The target is a tail assembly chaperone from Cyanophyceae.

Target sequence: MSFNLDSLDKLEFDQADDQLNDYIDELIDLFSQSPEGQTYQQQYPNSGGWVSTFLDLGYRYEGVTPTMITQREVGVLMEEVLPRKITLRSAEEAEDAVPELIAFWSYLEREYQLSHAGAILKYLREIAGQFGGWMMDPQRAGMAKSFMMGGMQAGFDMSSQQGLNEFQAVYNAQLLGASPSPSPKRQSSKQTTKANLKGFGHVARAKSSRRKKPN

Starting minibinder sequence: MSEAEEIYAAADFITDLAEVAILSAPDAKGLTEQTKRRLRRIKHRYRKKFEKLVERLEEAGGDEEILEELRELSEAFLRQLFETVDAARRS

Computed backbone of the complex, before any changes:
Amino acid sequence: MSFNLDSLDKLEFDQADDQLNDYIDELIDLFSQSPEGQTYQQQYPNSGGWVSTFLDLGYRYEGVTPTMITQREVGVLMEEVLPRKITLRSAEEAEDAVPELIAFWSYLEREYQLSHAGAILKYLREIAGQFGGWMMDPQRAGMAKSFMMGGMQAGFDMSSQQGLNEFQAVYNAQLLGASPSPSPKRQSSKQTTKANLKGFGHVARAKSSRRKKPN
Amino acid sequence: MSEAEEIYAAADFITDLAEVAILSAPDAKGLTEQTKRRLRRIKHRYRKKFEKLVERLEEAGGDEEILEELRELSEAFLRQLFETVDAARRS
């Protein structure tokens, strides 16, 4: 039985959301066994995880699957969502991301004859040299990522619960007697609508037909 | 208003910590695919719980009981993620 790439497209959000992890797991299994996946793994043997992150965030933040996504949404993911959400210790840790995604979209183009894959591949090749800089750019980082980067910069082991807790205690102690301090970082272009308060923005957009921008 | 903005910021922060606590792609390089999938499923389960709790906070206007549930939920989430990573690194 072949994998159905568009299997989530006709489902209501709650149904699709419940199936998303199995969909991702099966698709990355097929990709990893493909010629494109094998060639990529030979070039980057200690790499992986970018396709699953791309698919997960693509659905949860942009409401799109591989059959639905356009180059524009790929741009949002690479230029805004990934830099906002994913913490790296250095730009070098991003060096396999675009190669992995190029391999994946090449696989999709061949296996599923996706007419929009060509534009996505062209975009990915064009941005390959810039993506690492975007991932390390503090102006693109969200509040949680900024907190993690601050802890690493201050010398805490942010990859352990003890280090995280130790830094959080220092961070909280520095906030005593002050107004809420994270607001400037989160507000590089602040949007203060009820939609943002209701469902973390990204989920509310995915759950409703709010792909149109409300005022 | 101001309290609602603080609730949103806290909920957004905890949600983003879930994304970070899949521990960036580099930490995932030492983890098996099975462990990576387990982490993503833990994240999904807690995200749904966070979404429901934030909806209640928004409707209730910052009820103290709901805020304490948020704190407890975030602590449980982070503990489960780190325990899963630590167990996988020892195996």
């Amino acid at each position: 039985m072949s994998f159905n790439l568009d299997s989530l497209d006709k489902l209501e959000f709650d149904q699709a959301d419940d199936q998303l992890n199995d969909y991702i797991d099966e698709l990355i299994d097929l990709f990893s066994q493909s010629p494109e996946g094998q060639t990529y793994q030979q070039q980057y043997p200690n790499s992986g995880g970018w396709v699953s992150t791309f698919l997960d965030l693509g659905y949860r933040y942009e409401g799109v699957t591989p059959t639905m996504i356009t180059q524009r949404e790929v741009g949002v993911l690479m230029e805004e969502v990934l830099p906002r959400k994913i913490t790296l210790r250095s730009a070098e840790e991003a060096e396999d991301a675009v190669p992995e995604l190029i391999a994946f979209w090449s696989y999709l183009e061949r296996e599923y004859q996706l007419s929009h894959a060509g534009a996505i591949l062209k975009y990915l090749r064009e941005i390959a040299g810039q993506f690492g800089g975007w991932m390390m750019d503090p102006q693109r980082a969200g509040m949680a990522k900024s907190f993690m980067m601050g802890g690493m910069q201050a010398g805490f082991d942010m990859s352990s619960q003890q280090g995280l807790n130790e830094f959080q205690a220092v961070y909280n102690a520095q906030l005593l007697g002050a107004s809420p301090s994270p607001s400037p970082k989160r507000q590089s272009s602040k949007q203060t609508t009820k939609a943002n308060l209701k469902g973390f923005g990204h989920v509310a957009r995915a759950k409703s037909s709010r792909r149109k921008k409300p005022n | 208003m101001s309290e609602a903005e603080e609730i949103y910021a806290a909920a957004d922060f905890i949600t983003d910590l879930a994304e970070v606590a899949i521990l960036s792609a580099p930490d995932a390089k030492g983890l098996t695919e099975q462990t990576k999938r387990r982490l993503r499923r833990i994240k999904h389960r807690y995200r749904k719980k966070f979404e429901k709790l934030v909806e209640r906070l928004e409707e209730a206007g910052g009820d103290e009981e709901i805020l304490e549930e948020l704190r407890e939920l975030s602590e449980a989430f982070l503990r489960q993620l780190f325990e899963t990573v630590d167990a996988a690194r020892r195996s």

Every structure and binding effect here is computed rather than measured, so any of them could be mistaken.

## Mutant 1: Y8L, A9V, R40W

Q: After Y8L, A9V and R40W, how well does this binder bind?

A: It is predicted to bind less well than the starting design, which remains the current lead. In the binder's second helix, R40 hydrogen-bonds to target N21 and forms a salt bridge with target D25. Tryptophan still lies against that surface but makes neither polar link, and the binder settles differently. In the first helix, position 8 only grazes the target and position 9 stays clear, before and after. The lost polar links are a plausible cause, though the substitutions are not tested separately.

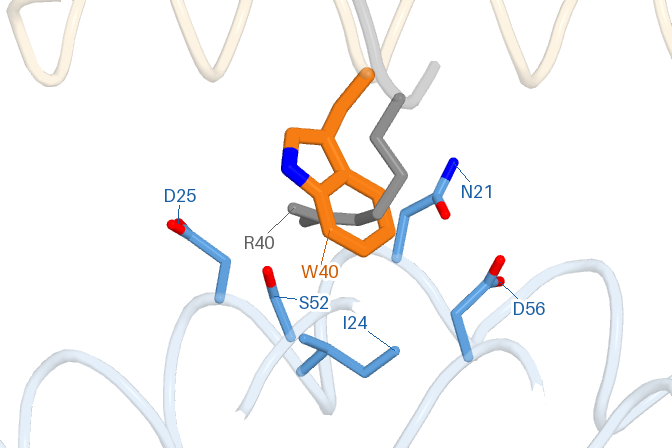
R40W beside target N21, I24, D25, S52 and D56, with the old side chain gray, the new one orange and target residues blue. Here and below, any dashes link polar atoms that lie close in one sampled model; the text goes by what most predictions agree on, which may be fewer bonds.

## Mutant 2: I22N, D27L, E75Q

Q: How do I22N, D27L and E75Q alter the interaction with the target?

A: The predicted interaction is greatly enhanced, and this mutant becomes the current lead. At the end of the binder's first helix, D27 hardly reaches the target, whereas leucine nestles against target G49, W50 and I86, a nonpolar patch better suited to it than to a charge. Two previously idle binder positions also engage: N22 meets target F200, and Q75, in the third helix, hydrogen-bonds to target Q161 and N165. The whole binder repositions, so no single substitution can take the credit.

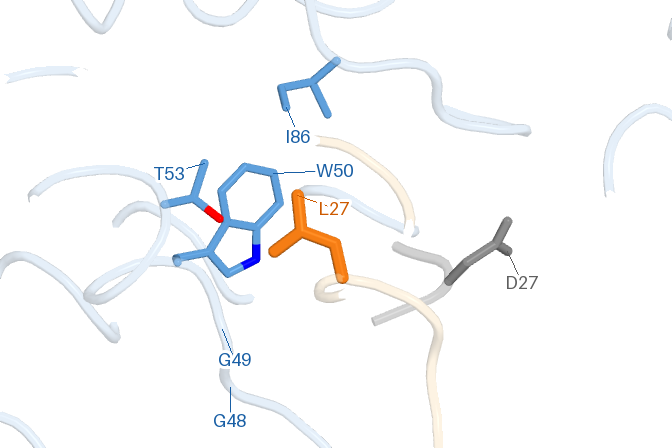
D27L near target G49, W50 and I86, with the old binder overlaid on the new pose.

## Mutant 3: L17I, P26Q, E55D

Q: What is the binding outcome of L17I, P26Q and E55D?

A: Predicted binding is severely impaired, so the current lead stays. Binder L17, in the first helix, sits among target A144, F147, M148 and L164. Binder P26 only brushes target G48, and E55, in the second helix, has no lasting partner. Isoleucine branches closer to the backbone and might fit the hydrophobic patch poorly, while losing proline might reshape the helix end. The mutant yields no reliable complex to settle the matter.

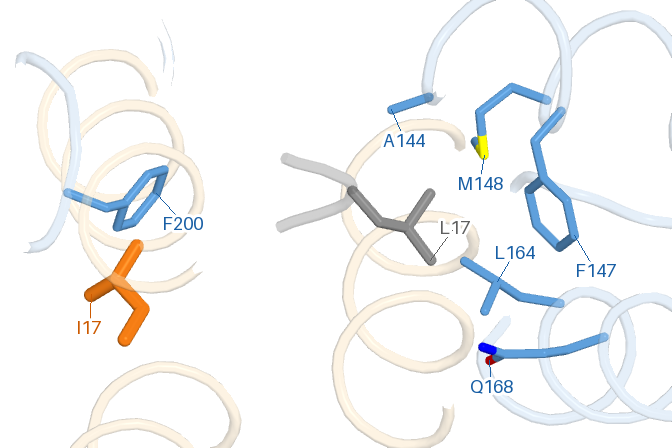
L17I overlaid on the earlier pose, near target A144, F147, M148 and L164.

## Mutant 4: K43G

Q: Does K43G improve, impair or maintain binding?

A: It is predicted to improve binding, and the current lead now carries K43G as well. In the binder's second helix, K43 pairs with target D56 and touches target F200, but also sits near the positive charge of target R60. Glycine gives up the salt bridge and only skims F200. Meanwhile, binder T15 gains a backbone-to-backbone hydrogen bond with F200 and contact with target G199. Removing the lysine may relieve repulsion and give this target loop room to settle.

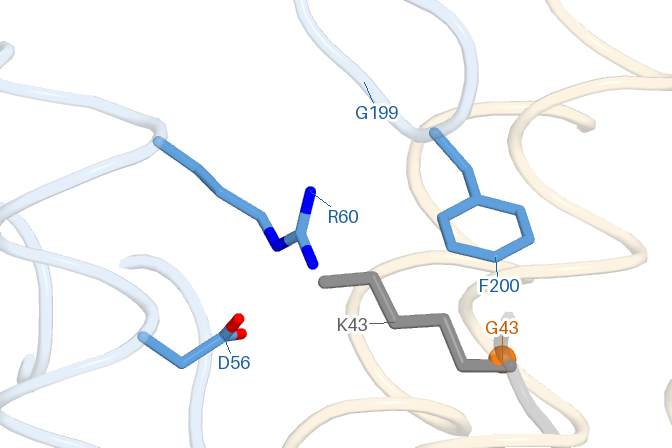
K43G beside target D56, R60, G199 and F200.

## Mutant 5: P26I

Q: Is complex formation favoured or disfavoured by P26I?

A: It is strongly disfavoured in the prediction, and the substitution is dropped. Binder P26 has no persistent target partner and the mutant cannot be placed reliably, so contacts do not explain the result. Both mutants that replace this proline fare badly, which suggests that its rigid ring shapes the end of the first helix, next to L27.

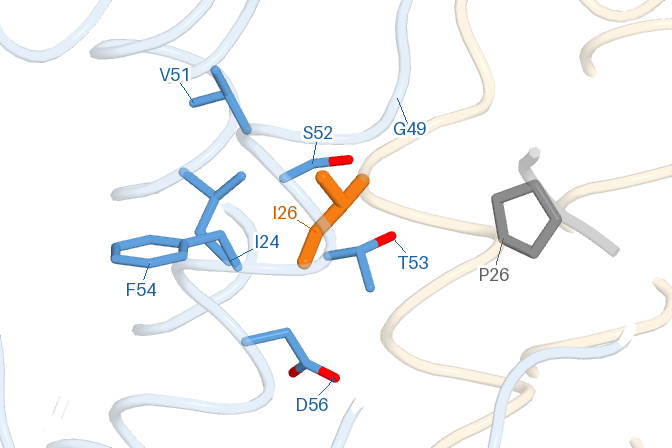
P26I overlaid on the earlier pose, near target G49, S52, T53 and D56.

## Mutant 6: D12E

Q: After D12E, how well does this binder bind?

A: It is expected to bind about as well as before, and the current lead keeps D12. This first-helix aspartate rests against target L197, while the longer glutamate makes only glancing contact with target K198. Binder E19 gains a salt bridge to target K85, and binder Y8 lets go of target T193. With the charge preserved, these small trades may cancel.

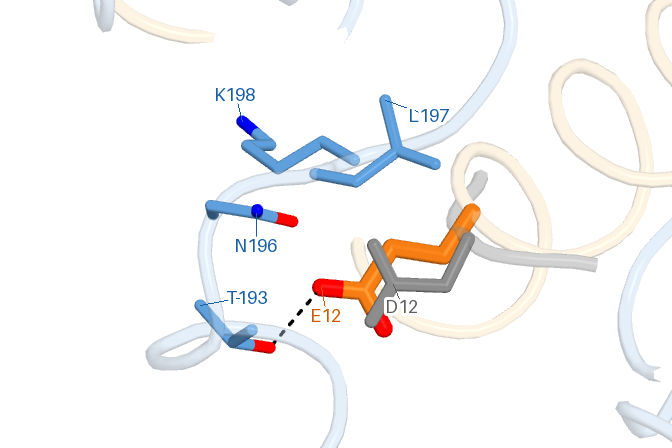
D12E beside target T193, N196, L197 and K198.

## Mutant 7: D12N, K29D, F82I

Q: How do D12N, K29D and F82I alter the interaction?

A: The modelled interaction is greatly diminished, and none is kept. In the binder's third helix, F82 spans target S159, S160, Q161 and L164, but the smaller isoleucine reaches only S160 and Q161. Binder position 12 loses target L197, and the charge reversal at loop position 29 trades a salt bridge with target D96 for one with target R89. The binder also moves, breaking its backbone bond to target F200. Any of these changes could contribute.

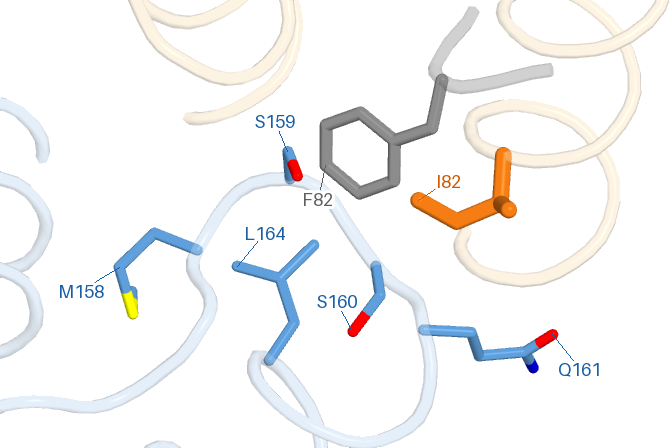
F82I beside target S159, S160, Q161 and L164.

## Mutant 8: F77M

Q: What is the binding outcome of F77M?

A: Computed binding is severely impaired, so F77 stays. From the binder's third helix, this phenylalanine leans against target F200, and with methionine no dependable complex emerges. Methionine is hydrophobic too, so the position probably depends on the shape of the flat, rigid ring.

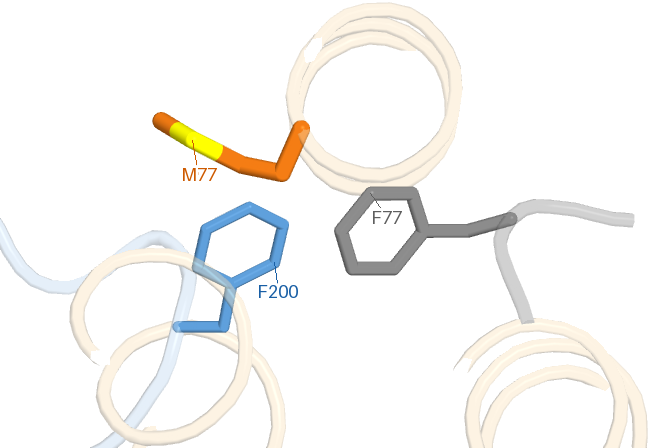
F77M overlaid on the earlier pose, beside target F200.

## Mutant 9: M1R, L23K, K36I

Q: Do M1R, L23K and K36I improve, impair or maintain binding?

A: They are predicted to impair it greatly, leaving the current lead unchanged. Binder L23, in the first helix, fits against target L57, K85 and I86, and lysine keeps none of those contacts in the rearranged complex. A positive charge plausibly suits neither the nonpolar side chains nor the target lysine. The other substitutions remove less: binder residue 1 is off the interface either way, and K36 only skirts the target loop around G48.

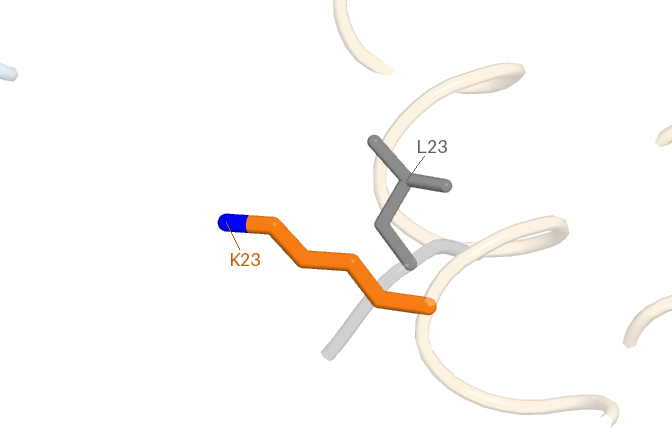
L23K with the old binder overlaid on the new pose, where no target residue is near enough to draw.

## Mutant 10: R41K

Q: Is complex formation favoured or disfavoured by R41K?

A: Neither, as predicted formation is about the same, and R41 is retained. This second-helix arginine forms salt bridges with target D22 and D25, whereas lysine merely brushes target N21. Contacts elsewhere come and go, including a new backbone hydrogen bond between binder G30 and target N46. Such gains, along with the conserved positive charge, may offset the loss.

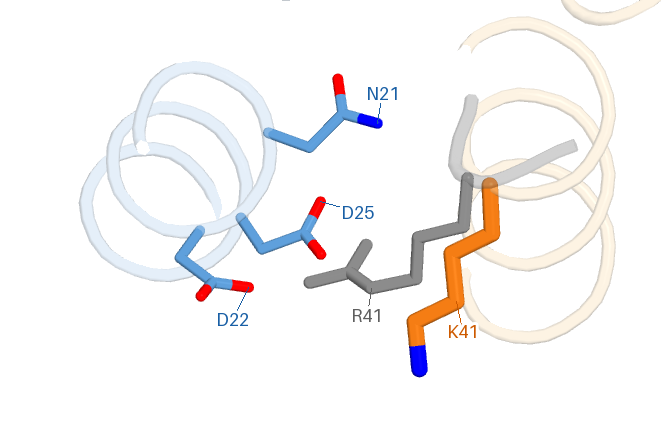
R41K beside target N21, D22 and D25.

## Mutant 11: F77Y

Q: After F77Y, how well does this binder bind?

A: It is predicted to bind far less well, and the current lead stands. Tyrosine preserves the ring that meets target F200, yet no trustworthy bound arrangement results. Its added hydroxyl may be too bulky or too polar for the space. Together with F77M, this suggests a need for both the shape and the nonpolar character of phenylalanine.

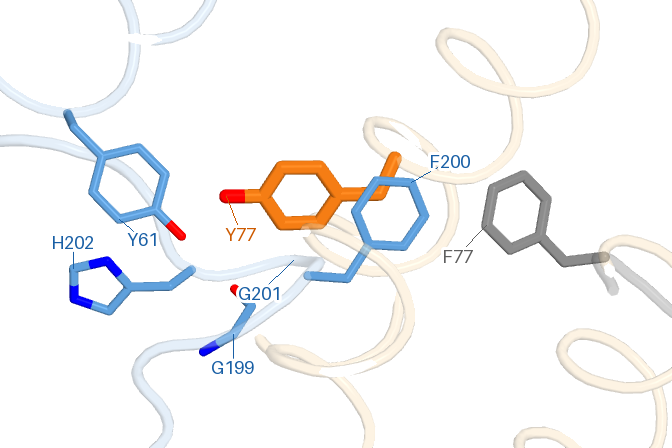
F77Y overlaid on the earlier pose, near target Y61, G199, F200 and G201.

## Mutant 12: Y46M

Q: How does Y46M alter the interaction?

A: The computed interaction is sharply diminished, so Y46 stays. This second-helix tyrosine is another binder ring against target F200, and methionine finds no lasting contact. The binder slips into a different position, gaining contacts at target T87 and L88 but losing others at target T193, L197 and G199. The ring appears to help anchor the loop carrying F200.

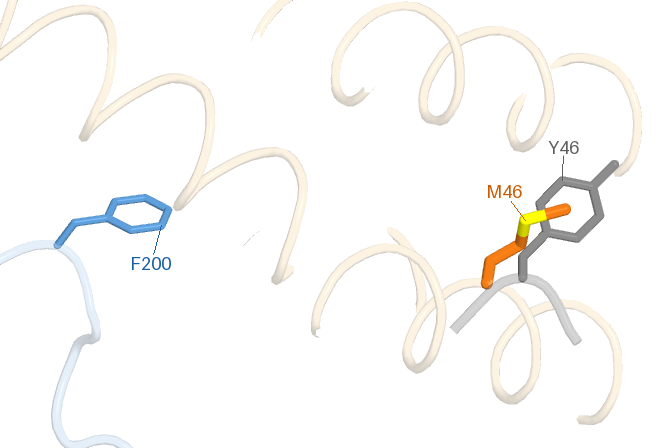
Y46M beside target F200.

## Mutant 13: E33L

Q: What is the binding outcome of E33L?

A: Predicted binding is impaired, and the substitution is set aside. Early in the binder's second helix, E33 lightly touches target I28, while leucine settles against target G48. The binder moves as well, separating its F13 from target M143 and its T15 from target G199. The new local contact may come at the expense of the wider fit.

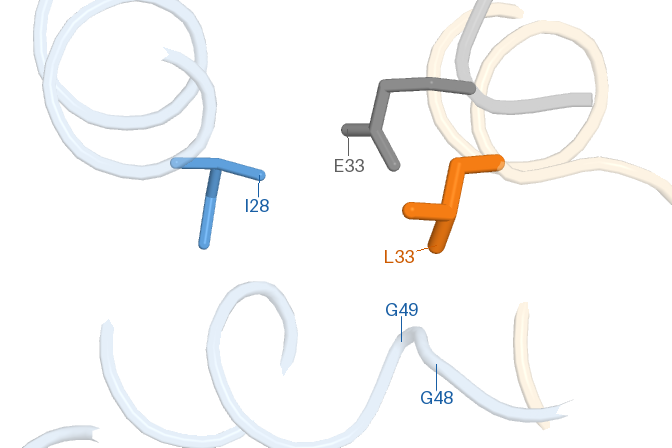
E33L beside target I28, G48 and G49.

## Mutant 14: E5D, E19L, K48G

Q: Do E5D, E19L and K48G improve, impair or maintain binding?

A: They are expected to impair it severely, and none is carried forward. Binder E19, in the first helix, hydrogen-bonds to target Y61 and lies against target K85, G199 and F200. Leucine cannot make that bond and loses these partners as the binder repositions. In the second helix, K48G removes salt bridges to target D17 and D18, while binder position 5 stays peripheral. Either polar loss could matter.

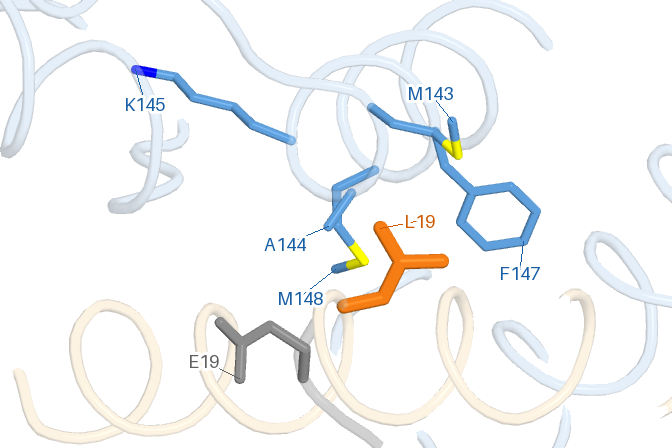
E19L near target M143, A144, K145, F147 and M148, with the old binder overlaid on the new pose.

## Mutant 15: E51D

Q: Is complex formation favoured or disfavoured by E51D?

A: Neither, since the prediction is about the same, and the current lead keeps E51. This second-helix glutamate contacts target G201 and V203, while the shorter aspartate reaches only G201. Binder T15 loses its hold on target F200, but binder E19 gains a salt bridge to target R60, which may help compensate.

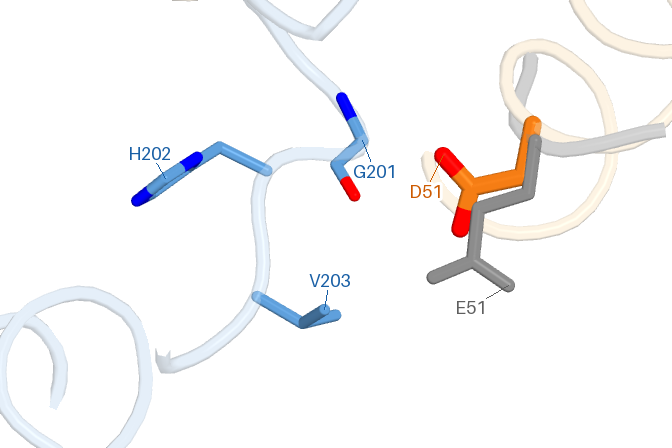
E51D beside target G201, H202 and V203.

## Mutant 16: D16L, K29N, G43M

Q: After D16L, K29N and G43M, how well does this binder bind?

A: It is predicted to bind far less well, so the current lead holds. Binder D16, in the first helix, pairs with target K85 and hydrogen-bonds to the backbone of target A144, and leucine can do neither. K29N removes the charge facing target D96, and G43M restores bulk near target F200. Each is a plausible cost, but the mutant gives no reliable structure to inspect.

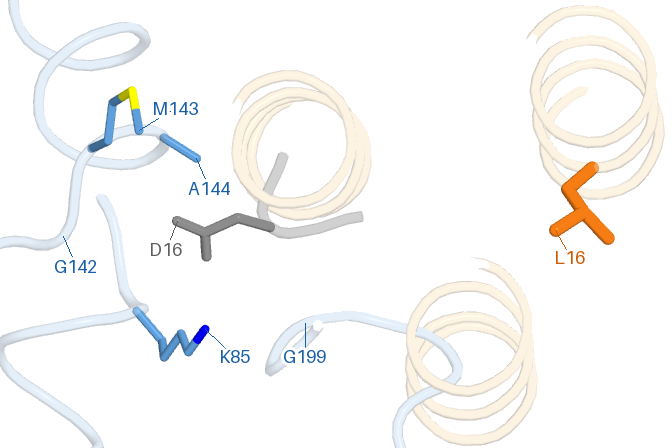
D16L overlaid on the earlier pose, near target K85, G142, M143 and A144.

## Mutant 17: Y8T, L27Y, R41L

Q: How do Y8T, L27Y and R41L alter the interaction?

A: The predicted interaction is greatly diminished, and all three are dropped. Binder Y8 lies along target T193, K194 and A195, which threonine may be too short to cover. Tyrosine at binder position 27 could crowd target G49, W50 and I86. Unlike R41K, R41L removes the positive charge facing target D22 and D25. These remain inferences, because the mutant has no well-defined placement on the target.

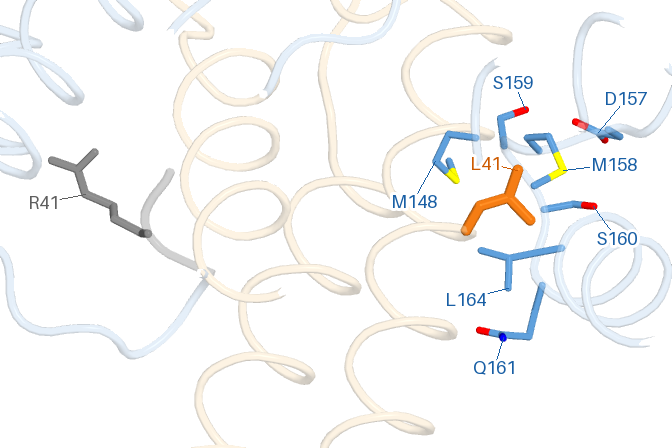
R41L overlaid on the earlier pose, near target M158, S159, S160 and Q161.

## What this target wants from a binder

The best design overall is mutant 4, which carries I22N, D27L, K43G and E75Q and is predicted to bind far better than the start.

Final sequence: MSEAEEIYAAADFITDLAEVANLSAPLAKGLTEQTKRRLRRIGHRYRKKFEKLVERLEEAGGDEEILEELRELSQAFLRQLFETVDAARRS

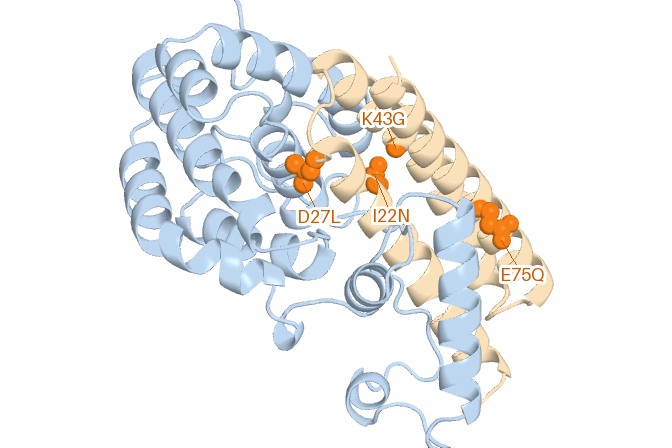
The final complex, with the target pale blue, the binder pale orange and the side chains that differ from the start as orange spheres.

The predictions favour an aromatic cradle for target F200, built from binder Y46, F50 and F77. Single substitutions make the clearest case here: avoid methionine at 46 or 77, and even tyrosine at 77. Nearby, glycine is preferred to lysine at 43.

Hydrophobic binder residues cover the other patches: F13 and L17 around target A144 and F147, L23 and L27 around target I86, and F82 by target L164. Charge at 23 or 27 looks unfavourable, although that evidence comes from combined substitutions. Binder P26 is worth keeping despite its lack of contacts.

Among polar residues, the favoured design places acidic D16 and E19 near target K85 and Y61, and K29 opposite target D96. Its basic R37, R40, R41 and K48 face the acidic target helix running from D17 to D29. Charge-preserving swaps at binder positions 12, 41 and 51 are tolerated, but the predictions argue against stripping charged and hydrogen-bonding side chains from this interface or trading them for hydrophobic ones where they already have a partner.